# Side-chain swaps in a minibinder against a reverse transcriptase

The target is a reverse transcriptase from Plakobranchidae, possibly just one domain of it.

Target sequence: MPDYLSRLDNKYNWKIHPNLFRYLDNIWGPHTMDRFACMNSAQCARYNSLFFDPTTSGVDAFSQTDWRNENNFVNAPFRLLSRVLNKLDQYQALATIIAPMFRAHAFFLKLINRSIAPPIRLPKARDFCLPMSNTLPEPLRNPKWKFYAWRVCGRRNCCPADGH

Starting binder: MRSPKLRRVLRFLKQIKRFIMLVIDDDDDLDLKDFKLFIRMFRNNAKAHEKRHYGDDDSLSDDEREEIREIIDEYVEELEKKFLRKRRR

Computed backbone of the complex, before any changes:
Amino acid sequence: MPDYLSRLDNKYNWKIHPNLFRYLDNIWGPHTMDRFACMNSAQCARYNSLFFDPTTSGVDAFSQTDWRNENNFVNAPFRLLSRVLNKLDQYQALATIIAPMFRAHAFFLKLINRSIAPPIRLPKARDFCLPMSNTLPEPLRNPKWKFYAWRVCGRRNCCPADGH
Amino acid sequence: MRSPKLRRVLRFLKQIKRFIMLVIDDDDDLDLKDFKLFIRMFRNNAKAHEKRHYGDDDSLSDDEREEIREIIDEYVEELEKKFLRKRRR
């Protein structure tokens, strides 16, 4: 397996605090599909996983065709967020995305242009993450990174020739 | 006296303004290009909220729509002043 997939596995092994998830459910929910999860990290009854497991609702979120029909919850590795936003455009889908304010990253322009509600500033990662190990994943330990919950909708005419 | 629909729109606008105020306060390195992206986000969110919730022409009066436009411009001006004050040279 390439290093890329190894890093994806590590990202899938943590979740946001249940109180924060309940809050997001109250304002933007109910969320119906957790797109990047596993049996131990899923925060919705239905979830997509990287590998088969007995309770997954589908393997590989990017191969799924039901994005439009779901209220999508997305806690994904940052490198995948641009692809997620393209998927939302493809299906004109709604999602809540957990992501930092990485203004220089390609996903940021796509994210801000698809925002449909005020982003919610999250507390420090120590207070909003439940790691599946004894320590926070390395990306979440950086105190300079400010995380937000973003409410987004895919753009109806998602031809990326000139647009974002 | 403002209608319930107008009050909901104005509350939404205030929430977006507060978010951008937070970004300006938290990010000493926010440049003009990025600030303009947040202003565009503000205007796009306002337009989308109006269409999503009160977008048909019969849901808000012409006077209410004008008041919304005036408040949007006022909030943008406040954000611009805050941004410039934060970045004074």

All structures and changes in binding here come from computation rather than measurement.

## F38L + N45G

Q: How does F38L + N45G compare with the starting binder, our first reference?

A: Predicted affinity is far lower, and the candidate has no reliable placement. In the reference, binder Phe38 rests against target Met101, Phe108 and Ile112, while Asn45 hydrogen-bonds to the backbone of target Ser115 and Ala117. Leucine offers less surface, and glycine has no side chain and tends to destabilize helices. Either swap could be responsible.

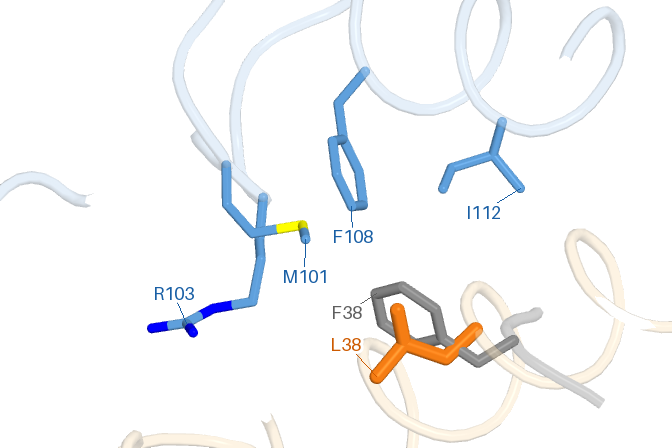
F38L beside target Met101, Arg103, Phe108 and Ile112, with the old side chain gray, the new one orange and target residues blue. Each close-up shows one of several predicted models, with close polar atoms joined by dashes; some don't hold up in repeat predictions, and the text doesn't count them.

## F19L + F38L

Q: What happens with F19L + F38L?

A: The pair is predicted to diminish binding sharply, leaving the binder's placement uncertain. Phe19, on the first helix, normally meets target Met101, Pro119 and Tyr148. Together with Phe38 on the second, it covers a hydrophobic patch that two leucines probably cannot fill.

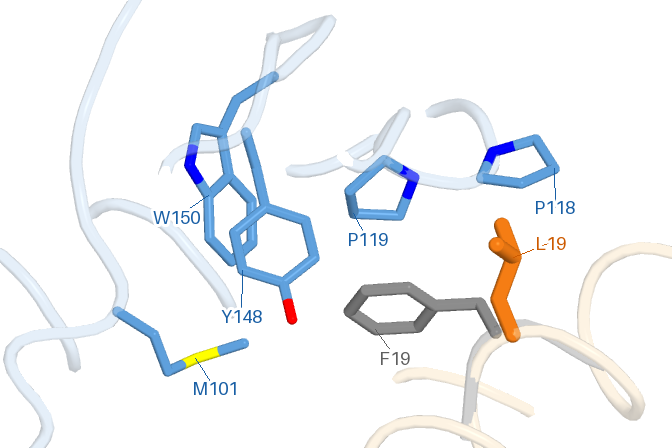
F19L laid onto the reference pose, near target Met101, Pro119 and Tyr148.

## L22F + D26E

Q: How does L22F + D26E fare?

A: Predicted affinity is much lower, with no dependable pose. Binder Leu22 had no consistent target contact, while Asp26 formed a salt bridge with target Arg121. Glutamate keeps that charge, so crowding by the new ring is a possibility, but the contacts cannot settle it.

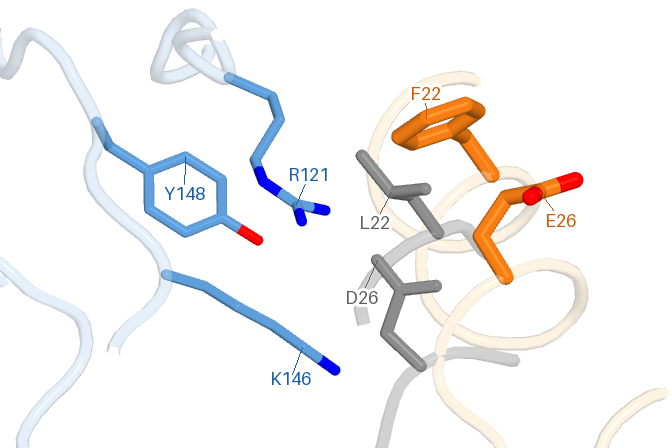
L22F + D26E near target Arg121, Lys146 and Tyr148.

## D26V

Q: What does D26V do?

A: It is predicted to diminish binding greatly, and no convincing pose emerges. Valine cannot pair with target Arg121, and its branched shape is less suited to a helix than many others. The lost charge is the likeliest cause. The starting binder remains the reference.

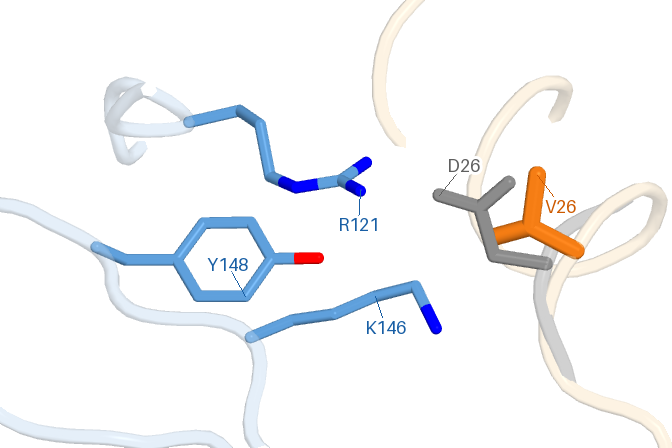
D26V laid onto the reference pose, near target Arg121, Lys146 and Tyr148.

## N45Q

Q: What about N45Q, on the second helix?

A: Predicted affinity is higher. Glutamine keeps asparagine's hydrogen bonds to the backbone of target Ser115 and Ala117, and its contact with Ile116. It adds another hydrogen bond to Ser115 and leans against Ala117, though binder Met41 loses touch with Ser115. The longer amide seems to fit this target loop better. This candidate becomes the reference.

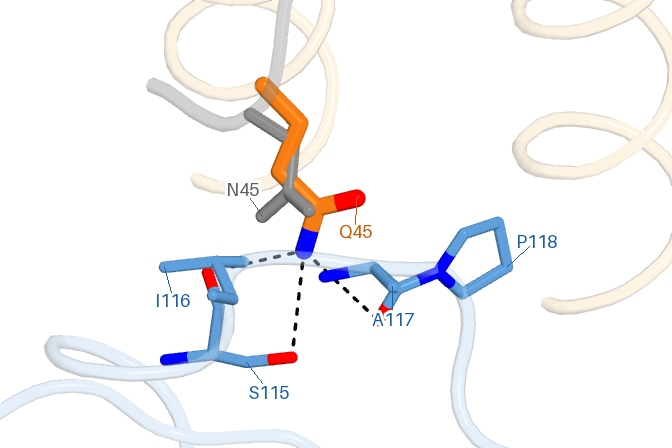
N45Q beside target Ser115, Ile116, Ala117 and Pro118.

## Q15D + L84E

Q: Does Q15D + L84E make a difference?

A: Predicted affinity is essentially unchanged. Binder Asp15 touches target Pro118 as glutamine did, and position 84, on the third helix, has no lasting target contact either way. Neither new charge finds a target partner, and the reference stays.

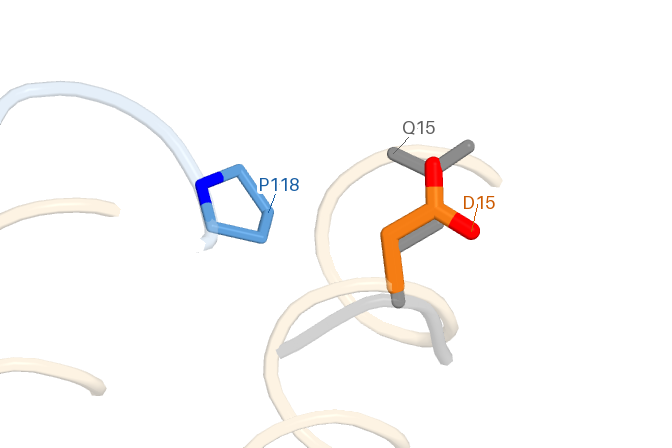
Q15D next to target Pro118.

## I16W + L30W

Q: Where does I16W + L30W leave the binder?

A: Predicted affinity is about the same, although the pose moves. Binder Ile16 touched only target Pro118, whereas tryptophan also reaches Ser115, Ala117 and Pro119. In the binder's loop, Trp30 only grazes target Arg103, which leucine lay against.

Binder Asp29 gains a salt bridge to that arginine, but Phe38 leaves target Ile112 and Gln45 loses a hydrogen bond. Gains and losses apparently cancel, and neither swap is kept.

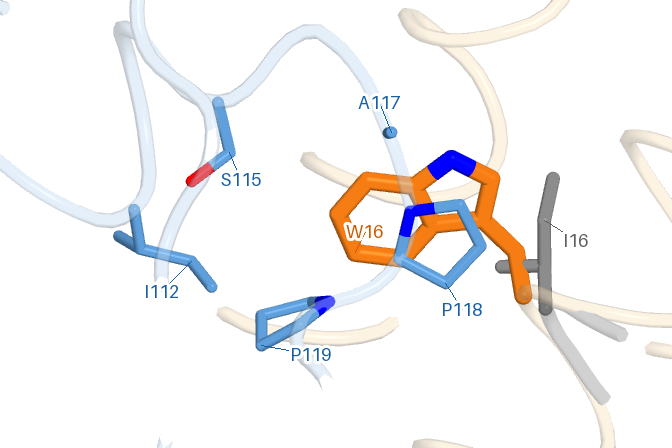
I16W near target Ser115, Ala117, Pro118 and Pro119.

## F12W + Q15M

Q: What comes of F12W + Q15M?

A: Predicted affinity is far lower. The binder shifts, with position 12 moving from target Pro118 to Ile112 and Met15 spreading from Ser115 to Pro118. On the second helix, Leu37 loses target Leu109, Phe38 loses Ile112, and Gln45 loses its bond to the Ser115 backbone. The first helix seems to gain contacts at the second's expense.

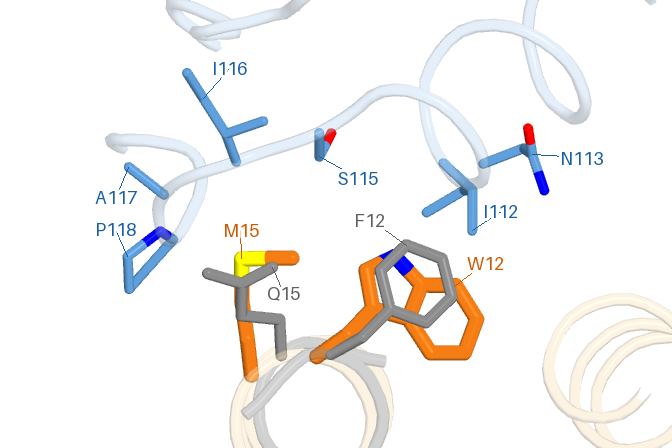
F12W + Q15M near target Ile112 and Ser115 through Pro118, with the old binder laid onto the new pose.

## L22E + D27E

Q: How does L22E + D27E compare?

A: It is predicted to boost binding. In the binder's loop, Asp27 paired only with target Arg103, while the longer glutamate also reaches Lys146. Binder Asp26 gains a backbone hydrogen bond to that lysine too. Glu22 makes no regular target contact, but its charge may suit this basic neighborhood, so the credit cannot be divided. Both swaps enter the reference.

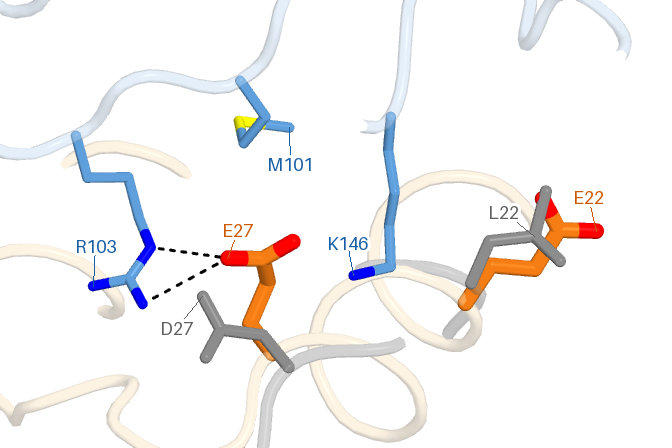
L22E + D27E near target Met101, Arg103 and Lys146.

## I16A + D26E

Q: What is the effect of I16A + D26E?

A: Predicted affinity is higher, and both swaps carry forward. Binder Glu26 keeps the salt bridge to target Arg121 and the backbone bond to Lys146. Ala16 largely gives up target Pro118, while binder Ala48 settles against Ile116. Several other contacts disappear, including binder Phe19 with target Met101, so the contacts do not readily explain the gain.

D26E is evidently tolerated here, which casts suspicion on L22F in the earlier pairing, though the surrounding sequence has changed.

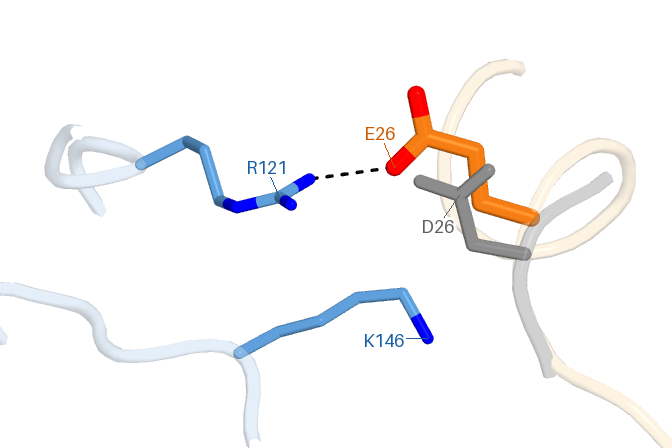
D26E beside target Arg121 and Lys146.

## L37Q + E77R

Q: Does L37Q + E77R change anything?

A: Predicted affinity holds roughly level. Binder Gln37 lies against target Leu109 as leucine did, suggesting that this spot tolerates a polar group. Position 77, on the third helix, stays clear of the target. Binder Phe38 trades target Ile112 for Arg103, and Arg40 loses its hydrogen bond to target Asn113. The reference stands.

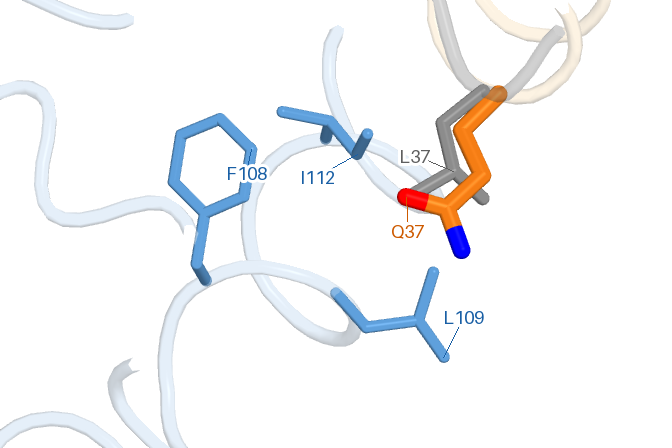
L37Q near target Phe108, Leu109 and Ile112.

## F12Y + L30Y

Q: How does F12Y + L30Y turn out?

A: The pair is predicted to diminish binding and is dropped. Binder Phe12 sat against target Ala117 and Pro118, but tyrosine only brushes the proline. Tyr30 keeps leucine's contact with target Arg103. Binder Ala48 loses target Ile116, while Phe19 regains Met101. A poorer fit at position 12 is plausible, though that swap is not tested alone.

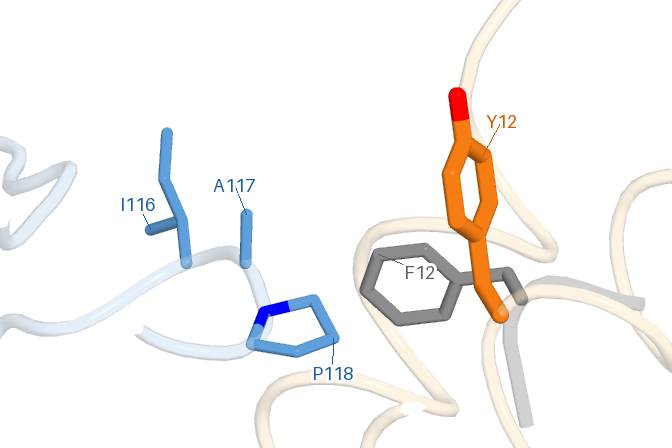
F12Y near target Ile116, Ala117 and Pro118.

## Q15D

Q: What does Q15D do by itself?

A: Predicted affinity hardly moves. Binder Gln15 now only skims target Pro118, as does aspartate, so there seems little to gain or lose. Glutamine stays.

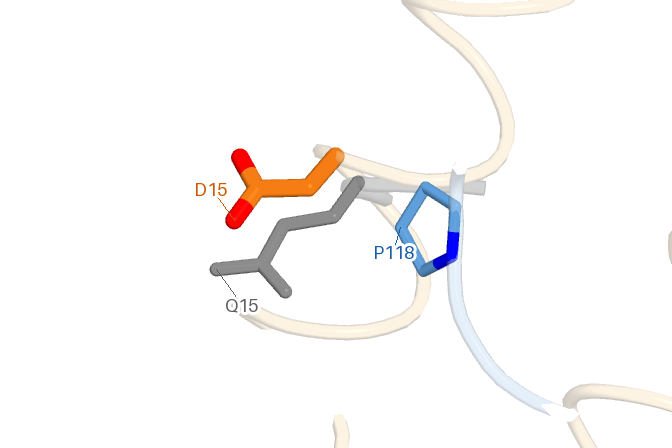
Q15D near target Pro118.

## D34E

Q: And D34E, on the second helix?

A: Predicted affinity is much the same. Either acid lies against target Arg103 and forms a salt bridge with it. The extra length finds no new partner, and the reference keeps aspartate.

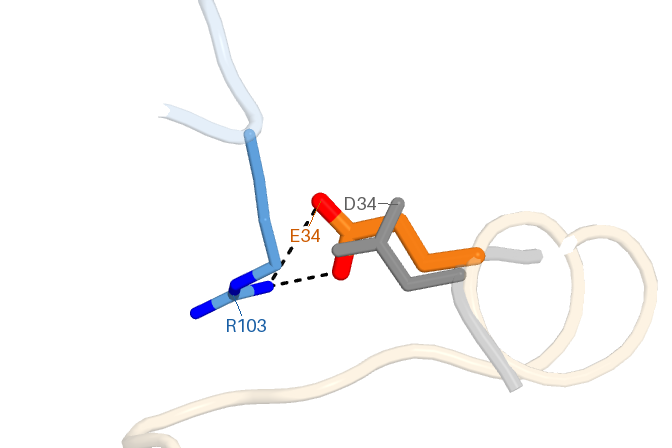
D34E beside target Arg103.

## Y54R + L60F

Q: What follows from Y54R + L60F?

A: There is no appreciable change in predicted affinity. Both are binder loop positions without persistent target contact before or after, which probably explains why. Neither swap is kept.

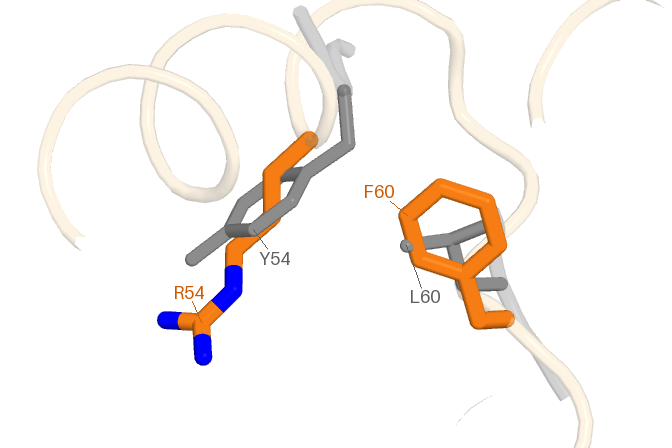
Y54R + L60F, with no target residue close enough to draw.

## The resulting design

The best design carries I16A + L22E + D26E + D27E + N45Q. Its predicted affinity is far higher than the starting binder's, and its interface is modelled with confidence.

Final binder: MRSPKLRRVLRFLKQAKRFIMEVIDEEDDLDLKDFKLFIRMFRNQAKAHEKRHYGDDDSLSDDEREEIREIIDEYVEELEKKFLRKRRR

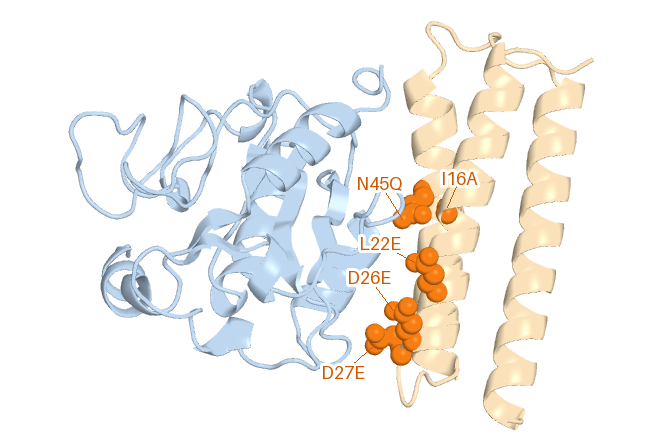
The final complex, with the target pale blue, the binder pale orange and the changed side chains as orange spheres.

## What this target wants

The predictions favor aromatic rings on the target's hydrophobic patch: binder Phe19 against Pro119 and Tyr148, Phe38 against Met101, Phe108 and Ile112, and Phe12 against Ala117 and Pro118. Binder Met41 adds packing on target Ile112.

They also favor acids facing the target's basic residues. Binder Glu26 pairs with Arg121, Glu27 spans Arg103 and Lys146, and Asp29 and either acid at position 34 also engage Arg103. Along the target loop from Ser115 to Ala117, glutamine is preferred over asparagine at binder position 45, while position 16 can be as small as alanine.

They argue against replacing the acid at binder position 26 with valine. Shrinking Phe19 or Phe38, enlarging Phe12, and placing phenylalanine at 22 or glycine at 45 also look risky, although those swaps appear only in pairs. Swaps on the third helix or at loop positions 54 and 60 show no predicted benefit.